# Shaping a minibinder against a universal stress protein

The starting design was a 66-residue minibinder that lay along an exposed strand of a universal stress protein from Nevskiaceae.

Target sequence: MANYQHILAAVDLDPHGERVLRHAQGMARLFGARLTVLHVVEFIPMDSGDALMIATPDLNRQLVDQARQQMEALCGRCEVPAEQLLVLQGSASGEIKRMAKERAVDLVVIGHHPRRGLAALFSHTDEHVVQRAPCDVLALRLPD

Starting binder sequence: EIIALDFKKKLKKGEIFFSIDELFEAFPDANVLIIRIDGKYKPPAFYIIDDDGKLKLIYKDGELKQ

Folding the sequences together gives this model.
Amino acid sequence: MANYQHILAAVDLDPHGERVLRHAQGMARLFGARLTVLHVVEFIPMDSGDALMIATPDLNRQLVDQARQQMEALCGRCEVPAEQLLVLQGSASGEIKRMAKERAVDLVVIGHHPRRGLAALFSHTDEHVVQRAPCDVLALRLPD
Amino acid sequence: EIIALDFKKKLKKGEIFFSIDELFEAFPDANVLIIRIDGKYKPPAFYIIDDDGKLKLIYKDGELKQ
């Protein structure tokens, strides 16, 4: 059995994000591991020709700031110190794998959404993370 | 050639491809899947945690275990 020393929880701002975070906390306590909580805000594509709702650098910054505020509230409810929270912007799977490598993470905890109905239309970050993963991955089955 | 794109670039020629959805469907009582990345030249090993909290090896070396 692996002896994990640094766990990264990849947490979304959806109804199941708290469940993912609490599961990662349990794993961290079980192994005596450090915990990093990561949320990735994906880019809004800029369309310079067509939209008056402009995806400007300022809008992207506002989205990251809003996400950070929501993630800070979630971490507060779960008693996770703010120092353990990272909020980044980019490709979700890309940033998760990059951060896991940079910080010598040895387990990534991520939620798995079943591919049913309209949910099948969305990219599943967990499967993209497993592709060329730098460390072990725990997929937590989420309801729906 | 079957490529397990969810886990490694390539495991072995002729191996069965599984998605995470298919693994959870094959083990309907499991809520946790652990994918061990066993170094850069070895295919991953897959484990589940069953309802009793037991870790079960379900895939290694190109074989579905049970």

Binding was never measured, and every structure and outcome described here came from computational prediction.

The binder's first strand paired with the target's, with Asn31, Leu33 and Ile35 forming backbone hydrogen bonds to target Arg141, Ala139 and Val137, respectively. Alongside it, the binder's second helix set Ile20, Asp21 and Phe24 around target His112. The loop after the strand reached target Ala133, Cys135 and Asp136. Each candidate was made from, and compared with, the best design so far, called the baseline.

## The first helix and the loops flanking the paired strand

The first candidate, Asp6Phe, left predicted affinity essentially unchanged. Neither side chain made steady contact with the target from this position in the binder's first helix, so the aromatic ring apparently had nothing to bury itself against. Asp6 was retained.

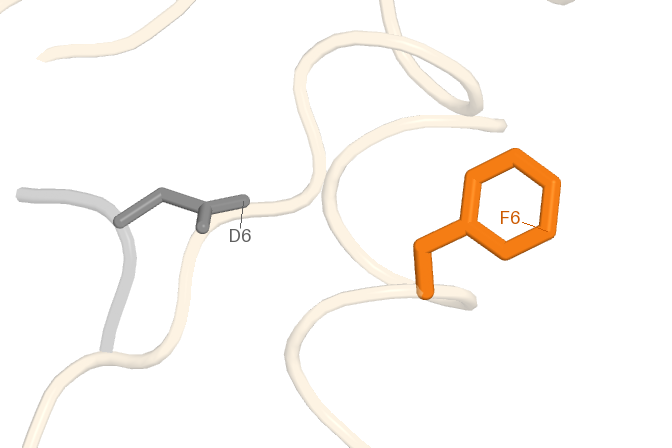
Asp6Phe is shown with the old binder laid onto the new pose, the old side chain gray and the new one orange; target residues, blue in close-ups, are too distant to appear. Only one of the repeated predictions is pictured each time, with dashes for its possible hydrogen bonds; the text goes by what most predictions agree on, which may be fewer bonds.

With Asn31Ser, in the loop leading into the paired strand, predicted affinity decreased. Asn31 had shared a backbone hydrogen bond with target Arg141, whereas the serine variant could not be placed reliably on the target. Serine has the same backbone groups, so that bond alone did not explain the preference.

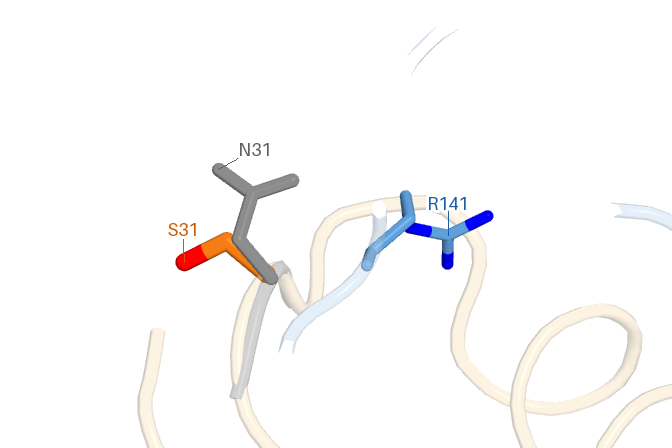
Asn31Ser is shown beside target Arg141.

Lys12Glu and Ile37Phe together increased predicted affinity. Position 12, in the first helix, had no steady target contact before or after. In the loop after the strand, Ile37 had rested against target Ala133 and Cys135; Phe37 lay against Val130 and Ala133 and kept the backbone hydrogen bond to Asp136. Binder Ile20 also gained contact with target Val130. The larger ring plausibly suited this nonpolar patch, although neither substitution was tested alone. Both entered the baseline.

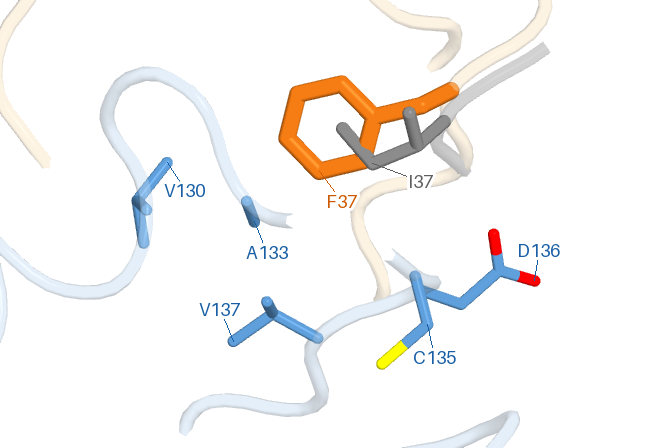
Ile37Phe is shown with target Val130, Ala133, Cys135, Asp136 and Val137.

The next candidate combined Ser19Thr, Phe37Asn and Glu63Tyr, and predicted affinity decreased. Loop residue Ser19 had only grazed target Glu127, Glu63 in the fourth strand had no steady partner, and Phe37 had covered target Val130 and Ala133. No dependable binding arrangement emerged. Placing a polar amide on that nonpolar surface was a reasonable suspect, but the three effects could not be separated.

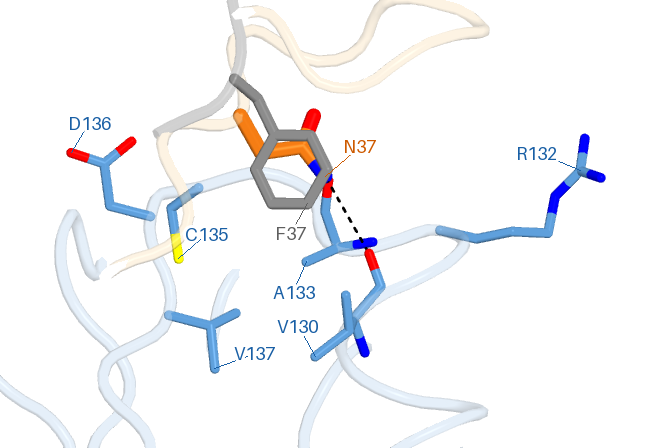
Phe37Asn is shown among target residues including Val130, Arg132, Ala133 and Asp136.

Predicted affinity also decreased with Phe27Glu and Pro28Asp, in the loop after the second helix. Phe27 had made a backbone hydrogen bond to target Arg141, which Pro28 lightly brushed. Acidic residues might seem natural partners for arginine, yet this candidate's placement was uncertain. Losing an aromatic ring and a rigid proline together may have unsettled the loop.

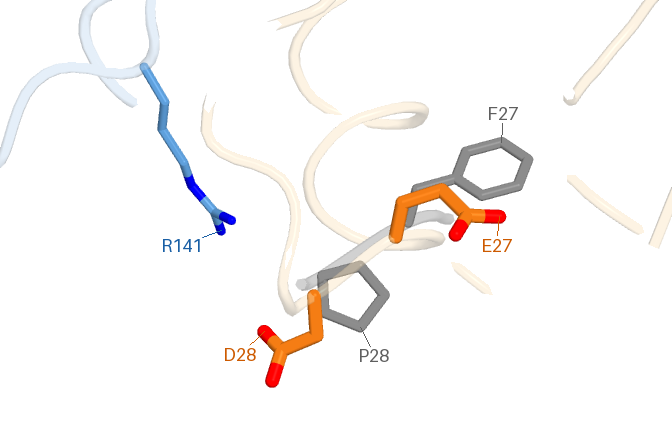
Phe27Glu and Pro28Asp are shown near target Arg141.

## The target's amino terminus and the surface around Asp136

Leu55Ile increased predicted affinity and was carried forward. Leu55, a binder loop residue, had touched target Met1 in the starting design but no longer did so steadily in the baseline. Isoleucine restored that contact, perhaps because branching nearer the backbone fitted the methionine better. Elsewhere, binder Asp21 packed against target His112 and lost its close approach to the like-charged Glu127, while binder Ile35 lost contact with target Val130.

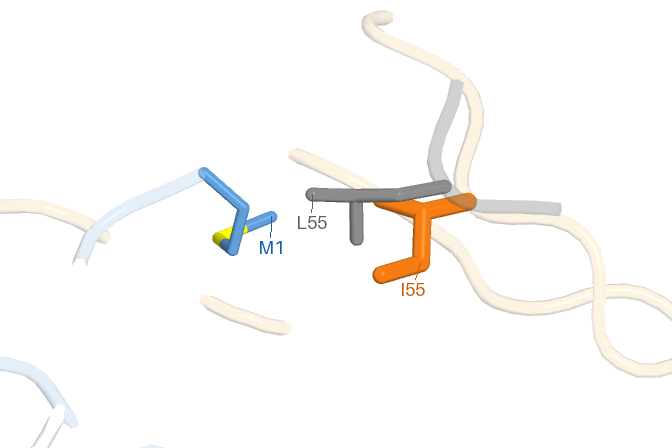
Leu55Ile is shown next to target Met1.

Arg36Trp, just past the paired strand, caused a large decrease in predicted affinity. Arginine had lain against target Ala2 and Asp136, forming a salt bridge with the latter. Tryptophan still touched Asp136 but could not complement its charge, a likely reason for the loss. Binder Phe18 and Ile55 also came away from target Val130 and Met1, respectively, although binder Ile35 regained Val130.

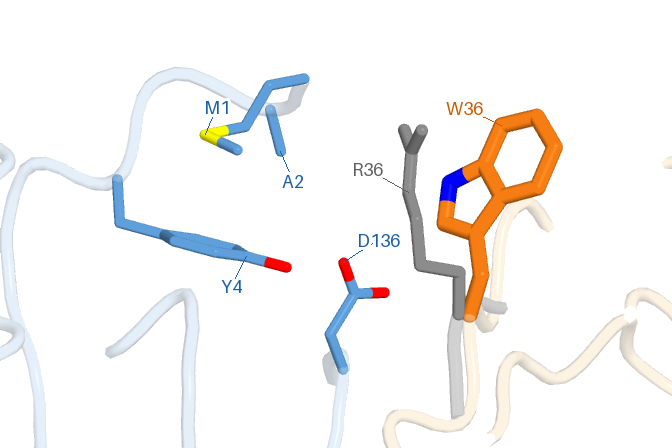
Arg36Trp is shown with target Met1, Ala2, Tyr4 and Asp136.

At the neighboring position, Phe37Lys sharply decreased predicted affinity. Lysine kept the backbone hydrogen bond to target Asp136, but exchanged the ring's packing against Ala133 for contact with Cys135 and a hydrogen bond to the Val130 backbone. Among other shifts, binder Arg36 lost target Ala2, and binder Asp21 gained a salt bridge to target Arg115 while losing its backbone bond to Glu127. The new polar interactions probably could not repay the cost of bringing a charge onto a nonpolar patch.

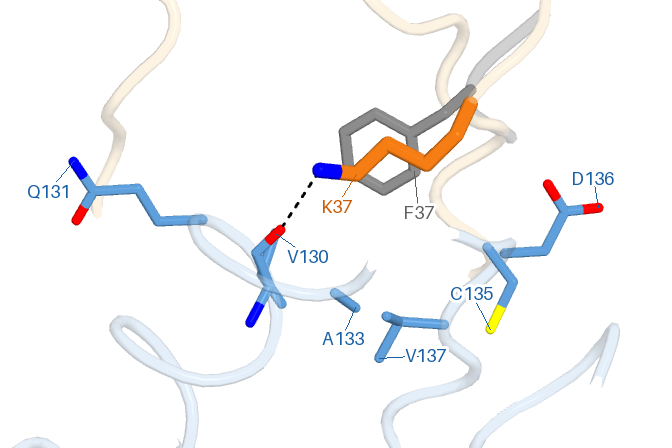
Phe37Lys is shown with target Val130, Gln131, Ala133, Cys135, Asp136 and Val137.

## Along the paired strand and its entry loop

Ala30Arg decreased predicted affinity. Both residues made a backbone hydrogen bond from the entry loop to target Arg141, and the longer side chain added no contact of its own. Binder Asn31 gained a hydrogen bond to Arg141 and Ile35 reached target Val130, but binder Phe24 lost its backbone bond to Arg141 and Ile20 left target Ala139. The second helix may therefore have been seated less well.

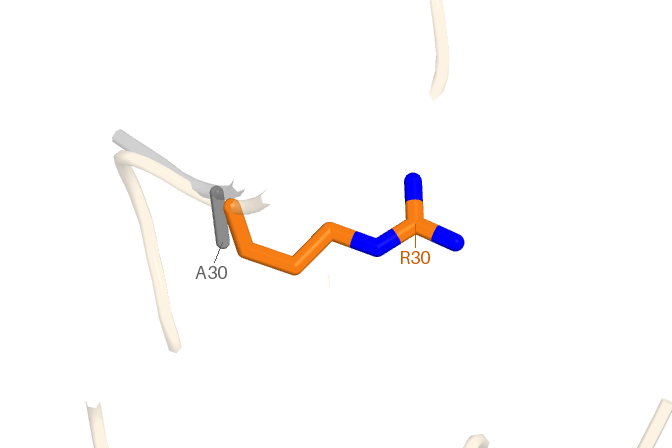
Ala30Arg is shown with no target residue near enough to be drawn.

Shortening a strand residue through Ile35Val also decreased predicted affinity. Valine preserved the backbone pairing with target Val137 and even added contact with Val130. However, binder Ile20 lost its packing against target Ala139, and binder Asp21 its backbone bond to target Glu127. Isoleucine's extra carbon may have helped support the adjacent helix.

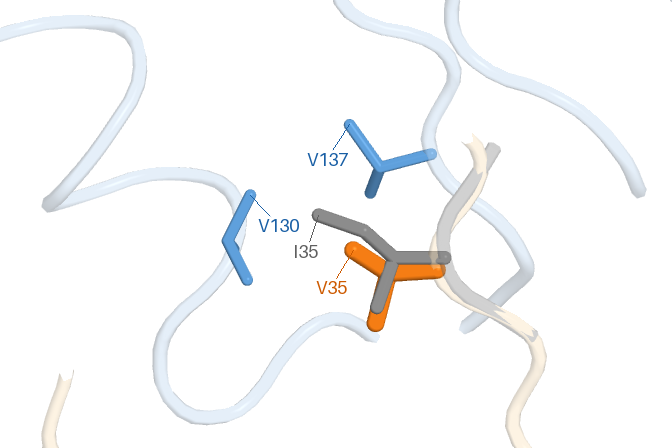
Ile35Val is shown beside target Val130 and Val137.

A candidate carrying Asp21Asn, Leu33Asp and Phe37Val showed a large decrease in predicted affinity. In the baseline, Asp21 had hydrogen-bonded to target His112 and Glu127, Leu33 had paired with target Ala139, and Phe37 had rested on target Ala133. Afterward, the binder had no convincing position on the target. Aspartate is a poor strand former and valine offers less surface than phenylalanine, but no single substitution could be blamed.

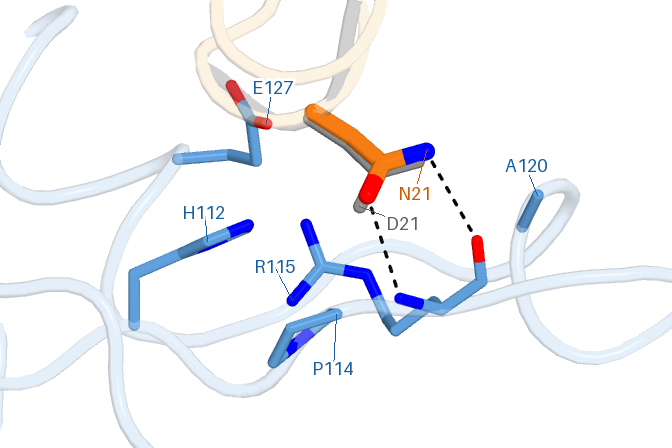
Asp21Asn is shown with target His112, Pro114, Arg115, Ala120 and Glu127.

Predicted affinity decreased with Ile34Val. Both side chains packed from the strand against target Leu138, and the only other contact change was that binder Ile35 reached target Val130. The contacts did not explain the result, though valine may have covered the leucine less fully.

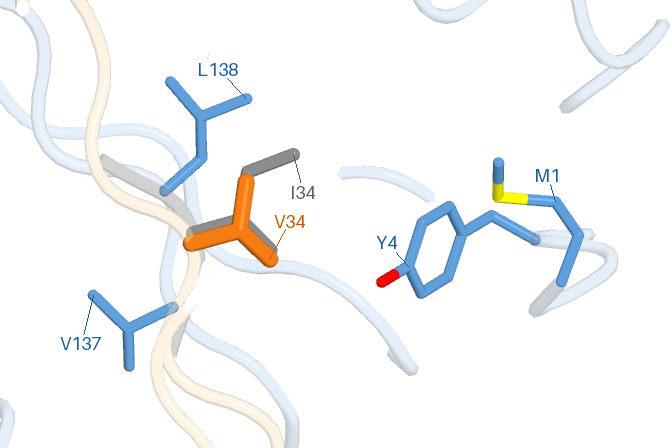
Ile34Val is shown with target Met1, Tyr4, Val137 and Leu138.

Back in the entry loop, Ala30Asp decreased predicted affinity. The backbone bond to target Arg141 survived, and binder Asn31 gained packing and a hydrogen bond there, but binder Asp21 again sat close to the like-charged target Glu127. Since side chains of either charge had fared worse than alanine, position 30 seemed to prefer something small and neutral.

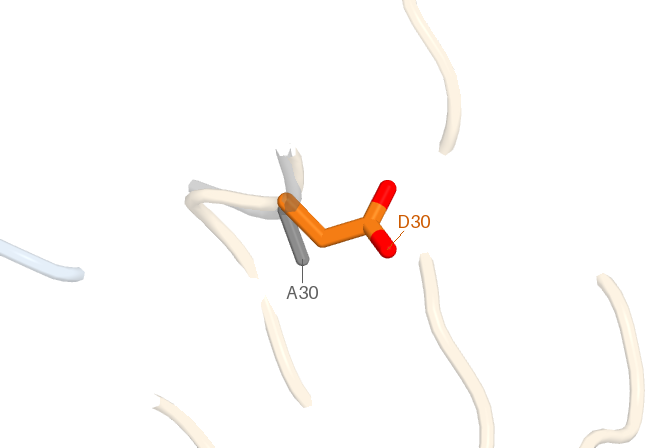
Ala30Asp is shown without target residues, none being close enough to draw.

Asn31Gly, Val32Ala and Arg36Lys jointly increased predicted affinity, giving a new baseline. Gly31 kept the backbone pairing with target Arg141. Ala32, at the start of the strand, touched target Leu140 as well as the Leu138 that valine had contacted. Lys36 gave up target Ala2 but preserved the salt bridge with Asp136. Glycine and asparagine both adopt turn conformations that are less comfortable for serine, which could explain the pattern at position 31, but the gain belonged to the three substitutions as a group.

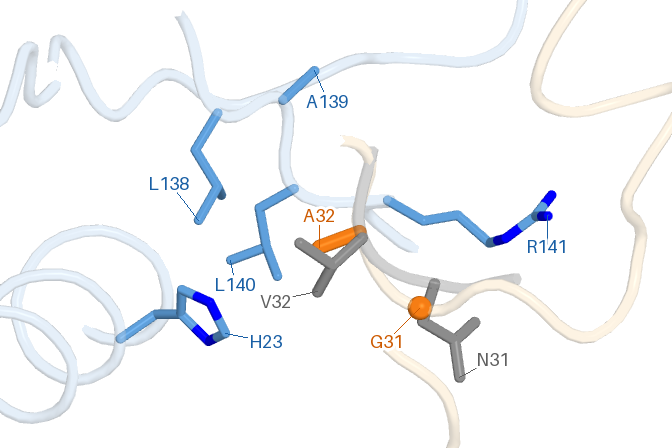
Asn31Gly and Val32Ala are shown with target His23, Leu138, Ala139, Leu140 and Arg141.

## Helices and loops on either side of the strand pair

Gly53Phe increased predicted affinity and joined the baseline. Glycine had made no steady target contact from this binder loop, whereas phenylalanine lay against His23, Gly26, Met27 and Leu30 on a target helix. A helical glycine leaves a hollow among larger neighbors, and this one probably offered room for the flat ring. Binder Phe37 also gained target Cys135 and Val137, while binder Phe18 lost target Val130 and binder Ala32 lost target Leu138.

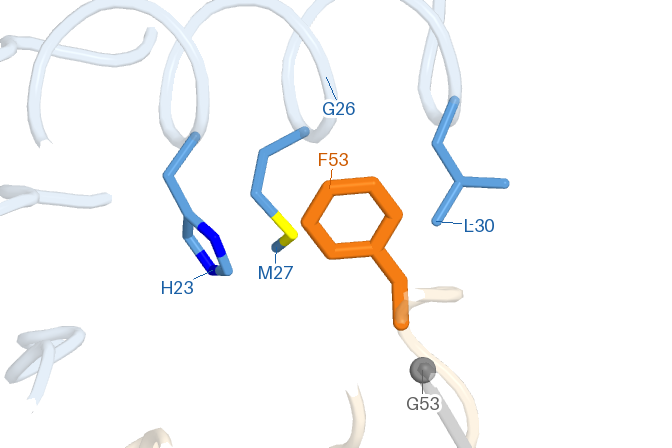
Gly53Phe is shown with target His23, Gly26, Met27 and Leu30.

When Asp21Leu was combined with Phe53Trp, predicted affinity decreased. In the second helix, Leu21 still packed against target His112 and kept the backbone bond to Glu127, but lost the hydrogen bond to His112 and the contact with Arg115. Trp53 retained target His23, Gly26 and Met27 but missed Leu30. The lost polar interaction, a poorer fit of the larger ring, or both could have been responsible.

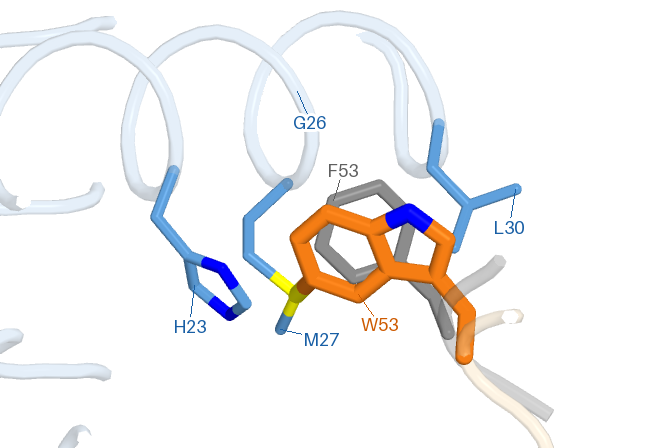
Phe53Trp is shown beside target His23, Gly26, Met27 and Leu30.

On its own, Ser19Thr made no appreciable difference to predicted affinity. Both residues merely skimmed target Glu127 from just before the second helix, so the added methyl group appeared to contribute little. The baseline kept serine.

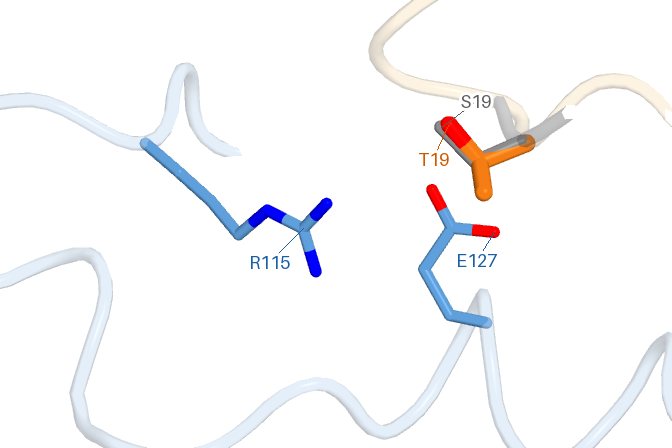
Ser19Thr is shown near target Arg115 and Glu127.

Pairing Ser19Thr with Phe27Arg greatly decreased predicted affinity. Thr19 again skimmed target Glu127, and Arg27 kept the loop's backbone bond to target Arg141. However, binder Pro28 lost its own backbone bond to Arg141, and binder Ile34 and Tyr47 lost target Met1. Because Ser19Thr alone had been neutral, Phe27Arg was the likely cause, perhaps because the ring had supported the binder's own fold.

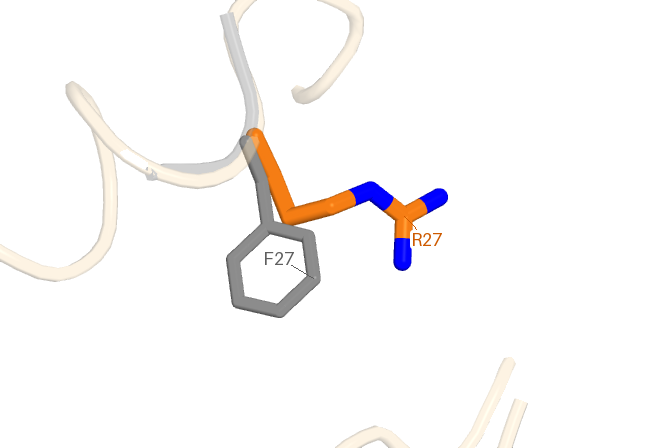
Phe27Arg is shown with no target residue close enough to appear.

## What this target wants from a binder

The best design was the baseline established by Gly53Phe, which also carried Lys12Glu, Asn31Gly, Val32Ala, Arg36Lys, Ile37Phe and Leu55Ile. Its predicted affinity was far higher than that of the starting design, and its interface was modelled with confidence.

Final binder sequence: EIIALDFKKKLEKGEIFFSIDELFEAFPDAGALIIKFDGKYKPPAFYIIDDDFKIKLIYKDGELKQ

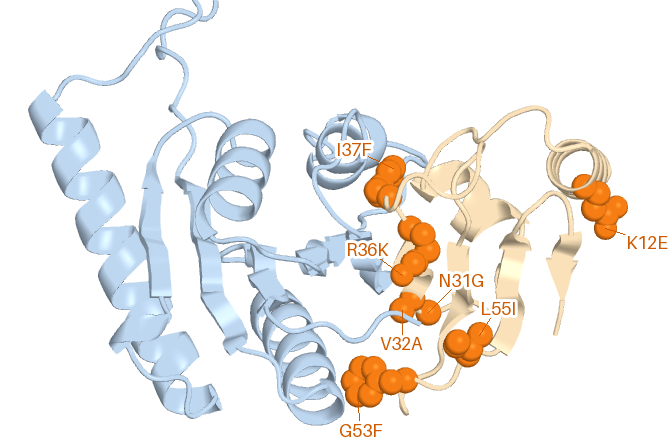
The final complex is shown with the target pale blue, the binder pale orange and the side chains that differ from the start as orange spheres.

The predictions favored a binder that paired its backbone at positions 31, 33 and 35 with target Arg141, Ala139 and Val137, with isoleucine preferred over valine at 34 and 35. Around that strand they favored nonpolar packing: Phe37 on the target's Val130 and Ala133 patch, Phe53 over target Gly26, Ile55 against target Met1, and Ile20 and Phe24 beside target His112. The preferred polar contacts were a positive side chain at 36 for target Asp136 and, less certainly, a hydrogen-bonding one at 21 for His112. The entry loop did best with Phe27, Ala30 and, as part of a combined change, Gly31 followed by Ala32.

The predictions argued against a charge at binder positions 27, 30 or 37, serine at 31, and a neutral aromatic at 36. They also cautioned against judging a substitution by its new contacts alone, since several candidates gained a hydrogen bond or a packing partner while their predicted affinity decreased.